# A nanobody against a helical face of a DUF2513 protein

A glycine sits within a helix of the target, a bacterial DUF2513 domain-containing protein. With no side chain, it leaves a low spot between hydrophobic and charged neighbors, and the starting nanobody lies across it. All structures and outcomes here come from computation, and none has been measured.

Target sequence: MKRDMELIRKLLFAMEDNPCQLAIDGYDKEVVKYHALLLIEGGLLDGKVSNTLENTSAVPSNIHVNRLTWDGHEFLDNIRRDEIWNTIKSEFKGASISTIFSIGKELAEGFAKKKLRSIIGE

Starting nanobody: QVQLVESGGGLVQAGGSLRLSCAASGSDLIVIHMGWYRQAPGKERELVAAINIAGITEYADSVKGRFTISRDNAKNTVYLQMNSLKPEDTAVYYCNFGVFQEHGGRVRRYDYWGKGTPVTVSS

Co-folded model of the target and the binder:
């Protein structure tokens, strides 16, 4: 199953708002569960995964998301900024979740340098 | 393994121009920043120009308005356009890349340096 970057952003927003429902309009439940699993494995969501006996799918039988992790909140805060999110989508969408998280931090720091120079009078 | 290959240095008369380039070998590099440093004999290596992952540039005061840093992310290449060169710009110029690399699912930051390209500006 291929990773969908728009779904990753939508899922993080949805879990910030209401983690009780793992559903995103316009996406199949199996696709949403797969992306939730990726985000749990990447350390951005806190949740539990369970399988029925003899489940052979890479998609778990059940996923329950408890909350965003600390890293999940930091990443979401960074990608609220369209400059950061658009850069990630256009230039870094093939990178792993952990690498994209690190890129988000570097982009936030990089853009902040411009802001700091403006304040100091550079 | 990442290797940096600089080119474009040489001898030029004052008032002239040179264009330095530095290309990183390797595939799927996640480049965080690119920069140019220089070192004249008897002096410490100093920053000339840099560009970060967000595209924000920085220049030494001595080169502002004369030098322009640019990048081509598709080629993992950084350029330095040096105009209105002065004898004081004589130095060995080094490129520097900061990159992310994954090892065992963990992301680490590495800095790589080129071997340097000499630039001599005669009066």
């Amino acid at each position: 199953m291929k990773r969908d970057m728009e779904l990753i952003r939508k899922l993080l927003f949805a879990m910030e708002d209401n983690p009780c429902q793992l559903a995103i309009d316009g996406y199949d439940k199996e696709v949403v569960k797969y992306h939730a699993l990726l985000l749990i494995e990447g350390g951005l969501l806190d949740g539990k995964v369970s399988n029925t006996l003899e489940n052979t799918s890479a998609v778990p039988s059940n996923i329950h998301v408890n909350r965003l992790t600390w890293d999940g909140h930091e990443f979401l805060d960074n990608i609220r900024r369209d400059e950061i999110w658009n850069t990630i989508k256009s230039e870094f969408k093939g990178a792993s979740i952990s690498t994209i998280f690190s890129i988000g931090k570097e982009l936030a720091e990089g853009f902040a340098k411009k802001k700091l120079r403006s304040i100091i009078g550079e | 393994q990442v290797q940096l290959v600089e080119s474009g240095g040489g001898l030029v008369q004052a008032g002239g121009s040179l264009r330095l380039s530095c290309a990183a070998s390797g595939s799927d590099l996640i480049v965080i920043h690119m920069g140019w440093y220089r070192q004249a004999p008897g002096k410490e290596r100093e920053l000339v120009a840099a560009i970060n992952i967000a595209g924000i540039t920085e220049y030494a005061d001595s080169v502002k308005g004369r030098f322009t840093i640019s990048r081509d992310n598709a080629k993992n290449t950084v350029y330095l356009q040096m105009n209105s060169l002065k004898p004081e710009d004589t130095a060995v110029y080094y490129c520097n890349f900061g990159v992310f690399q994954e090892h065992g699912g963990r992301v680490r930051r590495y800095d790589y340096w080129g071997k340097g390209t000499p630039v001599t500006v005669s009066s």

Residues are numbered sequentially along each chain, without an antibody numbering scheme. The nanobody's CDR2 loop covers the target's Gly110 and reaches toward Lys113, Lys114 and Arg117. CDR1 touches target Phe92, Ile103 and Glu106, while CDR3 runs from target Ser96 to Glu106. Every substitution is in the nanobody, and each variant is compared with the template, the best design up to that point.

## CDR2 and the surface around Gly110

For the Ile53Trp, Ile56Val, Glu58Phe variant, predicted affinity relative to the template falls sharply. No reliable bound structure emerges. In the template, Ile53 rests against target Phe92, Glu106 and Leu107, and Glu58 forms a salt bridge with target Lys113. Tryptophan may be too large, and phenylalanine cannot pair with a charge, but their effects are not separated.

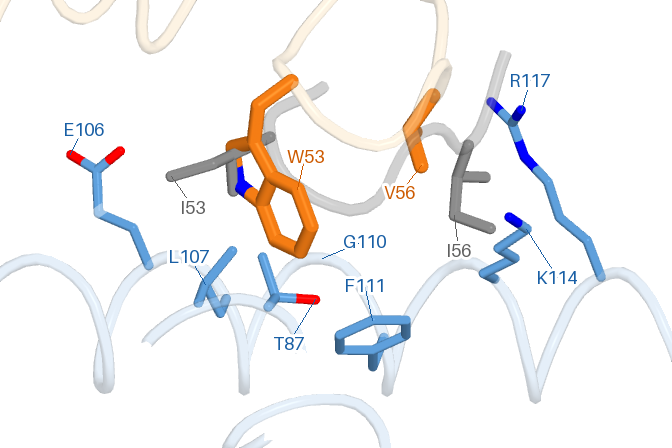
Ile53Trp and Ile56Val near target Leu107, Gly110 and Lys114, with old side chains gray, new ones orange and target residues blue. The close-ups each come from a single predicted structure, whose polar contacts are dashed; the text counts only contacts that most of the models share.

Relative to the template, Asn52Asp with Ala54Phe, Thr57Ala and Phe100Ile probably binds far worse. The model cannot place it with confidence. The template's Asn52 hydrogen-bonds to the backbone of target Gly110, while Ala54 fits against Gly110 and Phe111. Aspartate lacks asparagine's hydrogen-bond donor, and a ring at 54 could crowd this close approach.

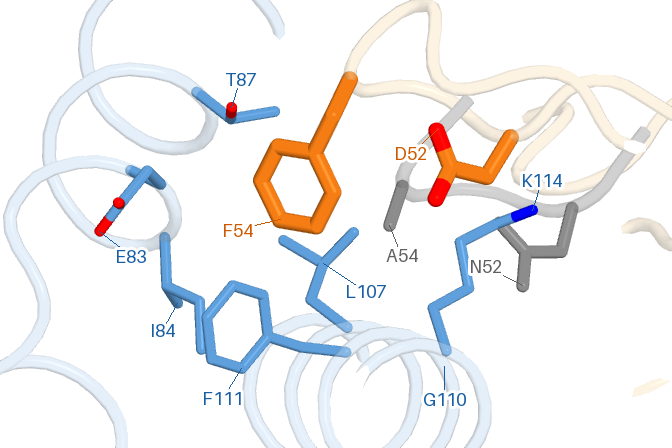
Ala54Phe and Asn52Asp with target Leu107, Gly110 and Phe111.

## CDR3 and the helix from Ser98 to Glu106

Ile56Val with Val107Thr is expected to leave the complex essentially unchanged. Val56 keeps the contact with target Lys114 and adds Arg117. Threonine has roughly valine's shape but carries a hydroxyl, so position 107 now hydrogen-bonds to target Ser98 and Thr99, where it previously only packed. These extra contacts bring no clear gain, and the template stays.

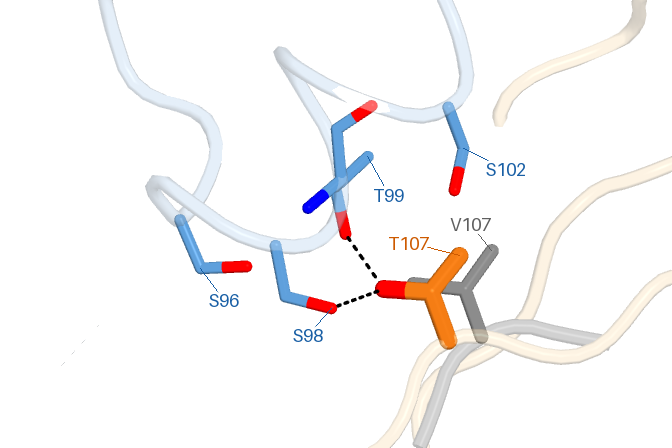
Val107Thr beside target Ser98 and Thr99.

For the Val107Thr, Arg108Tyr variant, predicted affinity rises. Thr107 makes the same hydrogen bonds as before, and neither arginine nor tyrosine at 108 touches the target consistently. Contacts therefore do not explain why this pair outperforms the previous one. Both substitutions enter the template.

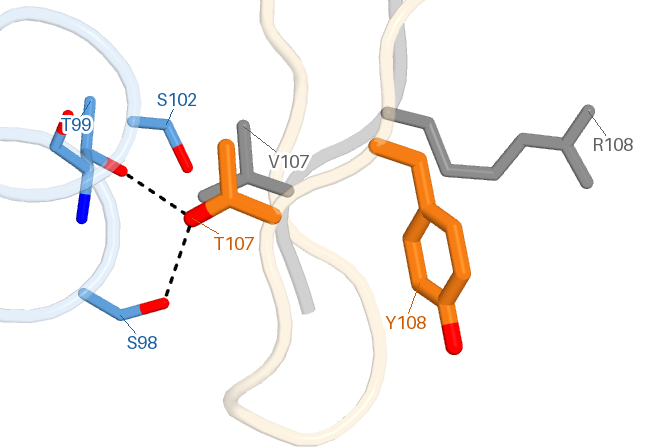
Val107Thr and Arg108Tyr with target Ser98, Thr99 and Ser102.

The combination of Ile32Leu, Asn52Ser and Phe100Tyr probably binds much worse than the template. Its position on the target is unresolved. The template's Phe100 lies on target Ser102, Ile103 and Glu106, where an added hydroxyl may not fit. The altered shape at 32, or serine's shorter reach toward target Gly110, could also be responsible.

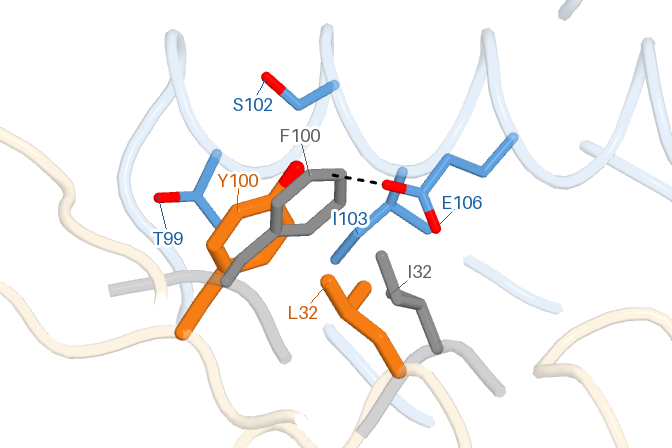
Phe100Tyr and Ile32Leu with target Ser102, Ile103 and Glu106.

## Across the CDR2 and CDR3 contacts

Together, Ala54Val, Ile56Val, Phe100Leu and His103Arg are expected to strengthen the complex. Val54 keeps alanine's contacts with target Gly110 and Phe111, and Val56 spreads across Lys113, Lys114 and Arg117, whose long hydrocarbon stems suit a nonpolar partner. Leu100 retains target Ser102 and Ile103 but releases Glu106, while Arg103 makes no lasting contact. Thr107 gains packing on target Ser102 and a backbone hydrogen bond to Ser98.

The nanobody also loses the Asn52 and Glu102 hydrogen bonds to target Gly110 and Thr99, respectively, and the Arg109 salt bridge to target Glu106. A better overall fit may outweigh these losses, although no single substitution can be credited. All four are carried forward.

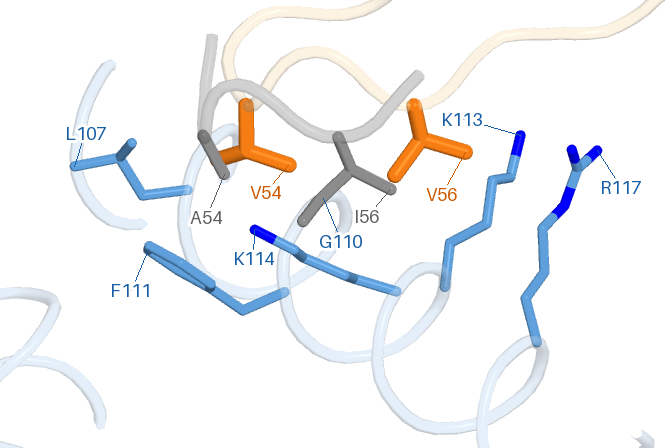
Ala54Val and Ile56Val against target Gly110, Phe111, Lys113, Lys114 and Arg117.

With Val56Leu, Thr57Pro and Glu102Ala, predicted affinity stays about level. Leu56 touches the same three basic residues as valine. Pro57 preserves the hydrogen bond to target Arg117, which uses the nanobody's backbone and so need not depend on the side chain. Ala102 gives up the hydrogen bond to target Ser96, and Thr107 loses its backbone bond to Ser98, with little apparent net cost. The template is retained.

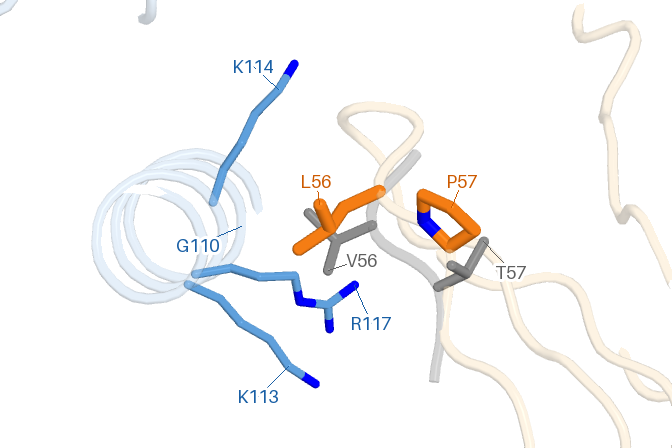
Val56Leu and Thr57Pro near target Lys113, Lys114 and Arg117.

Relative to the template, Asn52Asp with Ile53Asp and Glu102Tyr probably binds far worse. No convincing complex is found. The template's Ile53 packs against target Glu106 and Leu107, so aspartate would put a negative charge beside both an acid and a hydrophobic side chain. That is a plausible cause, though tyrosine also replaces the glutamate that bonds to target Ser96.

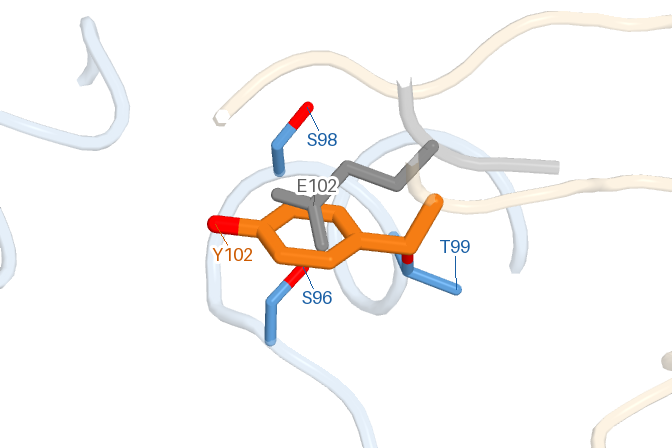
Glu102Tyr near target Ser96, Ser98 and Thr99.

Glu58Leu, Leu100Tyr and Arg109Tyr are expected to weaken the complex greatly. The binding geometry becomes uncertain. Glu58 and Arg109 only graze the target in this template, but replacing them removes charges complementary to its nearby residues. Tyrosine at 100 again accompanies a large drop, suggesting, without proving, that it fits poorly against target Ile103.

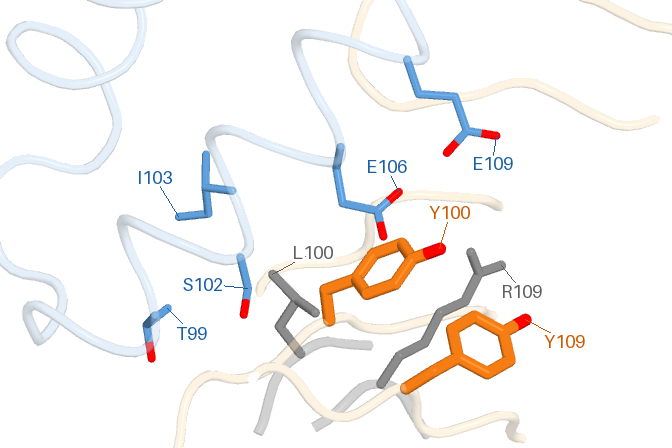
Leu100Tyr and Arg109Tyr with target Ser102, Ile103 and Glu106.

For the Ile32Val, Thr57Ile, Thr107Val variant, predicted affinity falls. Val32 still touches target Glu106, Ile57 keeps the backbone bond to target Arg117, and Arg109 regains its salt bridge. Val107 packs against target Ser98, Thr99 and Ser102 but makes none of threonine's hydrogen bonds, making the missing hydroxyl the likeliest cause.

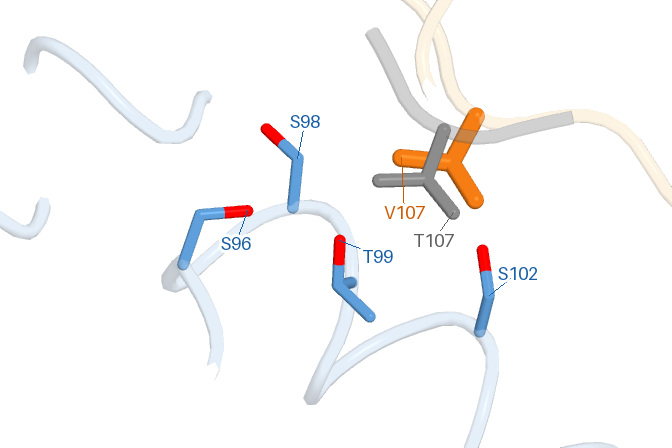
Thr107Val beside target Ser98, Thr99 and Ser102.

## The patch at Glu106 and Leu107

Compared with the template, Ile32Arg with Ile53Lys probably binds far worse. The model settles on no dependable arrangement. Positive charges might seem attractive near target Glu106, but both isoleucines serve as packing surfaces. Long, charged replacements may be difficult to bury there, particularly against target Leu107.

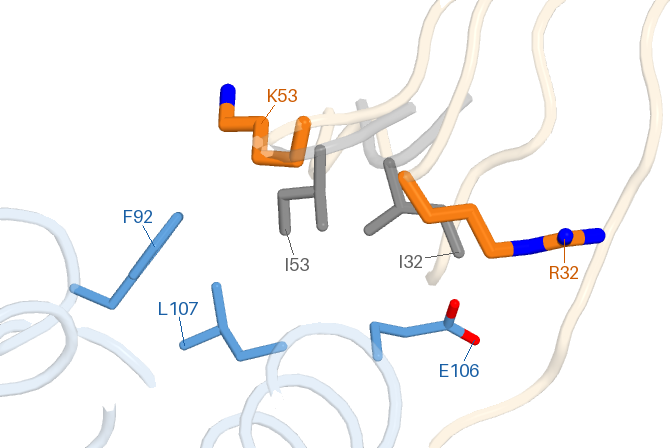
Ile53Lys and Ile32Arg near target Phe92, Glu106 and Leu107.

Ile32Phe, Ile53Thr and Arg106Val are expected to weaken the complex severely. This variant also lacks a trustworthy bound structure. The nanobody's Arg106 only brushes target Ser98, so suspicion falls more on added bulk at 32 and reduced hydrophobic surface at 53, both beside target Glu106.

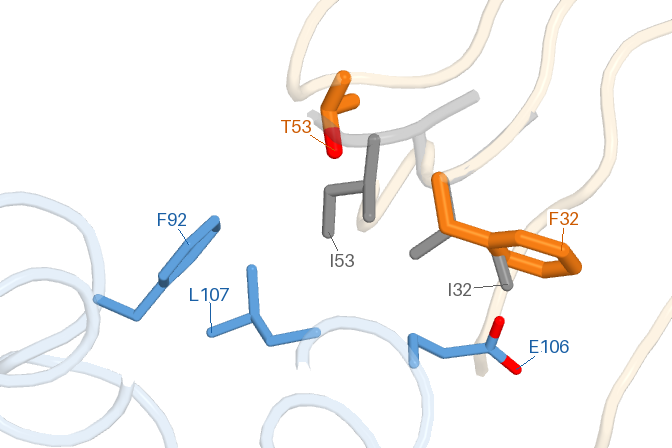
Ile53Thr and Ile32Phe with target Phe92, Glu106 and Leu107.

## The polar and basic ends of the site

For the Glu58Val, Leu100Val, Thr107Glu variant, predicted affinity drops steeply. Its placement is too uncertain to assign contacts. Glutamate may be too long for threonine's position against target Ser98 and Thr99, valine at 100 may fall short of target Ile103, and position 58 loses its charge.

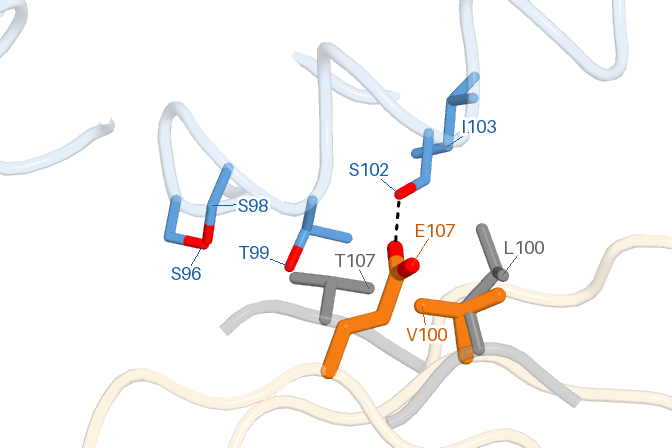
Thr107Glu and Leu100Val with target Ser98, Thr99, Ser102 and Ile103.

The variant carrying Val54Thr, Val56Ala, Gly105Arg and Thr107Ile probably binds much worse than the template. No credible docking results. It puts a polar group against target Phe111, trims the packing at 56, adds bulk near target Ser98 and removes the hydroxyl at 107. Any of these could contribute.

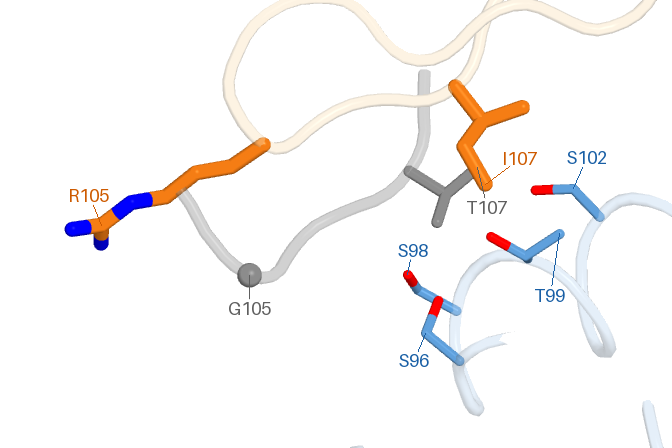
Thr107Ile and Gly105Arg near target Ser96, Ser98 and Thr99.

Ile32Val, Thr57Ile and Glu58Asp are expected to strengthen the complex. Val32 and Ile57 preserve their predecessors' contacts, and Arg109 again pairs with target Glu106. Where Glu58 hardly reached target Lys113 and Arg117, the shorter Asp58 forms salt bridges with both. The same substitutions at 32 and 57 fared worse alongside Thr107Val, which points to the value of keeping Thr107, gaining Asp58, or both. All three enter the template.

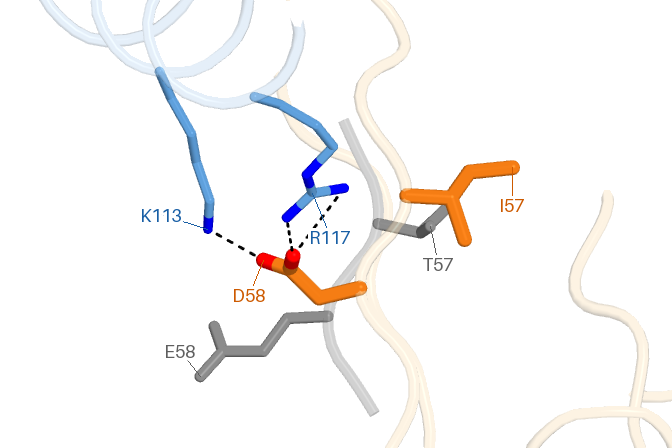
Glu58Asp and Thr57Ile with target Lys113 and Arg117.

## What the target wants

This last template is the best design overall. It is predicted to bind far better than the starting nanobody, with moderate confidence in the modelled interface.

Final nanobody: QVQLVESGGGLVQAGGSLRLSCAASGSDLIVVHMGWYRQAPGKERELVAAINIVGVIDYADSVKGRFTISRDNAKNTVYLQMNSLKPEDTAVYYCNFGVLQERGGRTYRYDYWGKGTPVTVSS

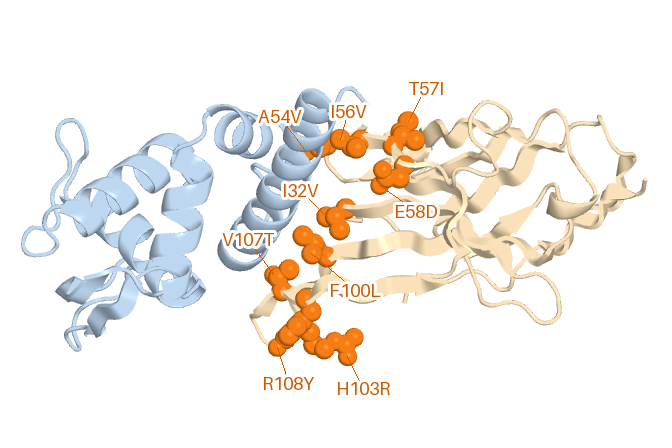
The final complex, with the target pale blue, the nanobody pale orange and side chains that differ from the start as orange spheres.

The predictions favor a compact aliphatic core on the nanobody: Ile30 against target Phe92 and Ile103, Val32 and Ile53 around Glu106 and Leu107, Val54 over Gly110 and Phe111, and Leu100 on Ser102 and Ile103. At one end, a small hydroxyl-bearing residue, Thr107, suits target Ser98 and Thr99. At the other, valine or leucine at 56 lies along the basic side chains, and Asp58 pairs with target Lys113 and Arg117. Arg109 complements target Glu106, while position 57 contributes through its backbone and accepts varied side chains.

The predictions disfavor charged or aromatic residues at 32 and 53, phenylalanine at 54, tyrosine at 100, nonpolar residues at 58 and replacement of Thr107. These warnings come from combined substitutions, so each individual one remains an inference.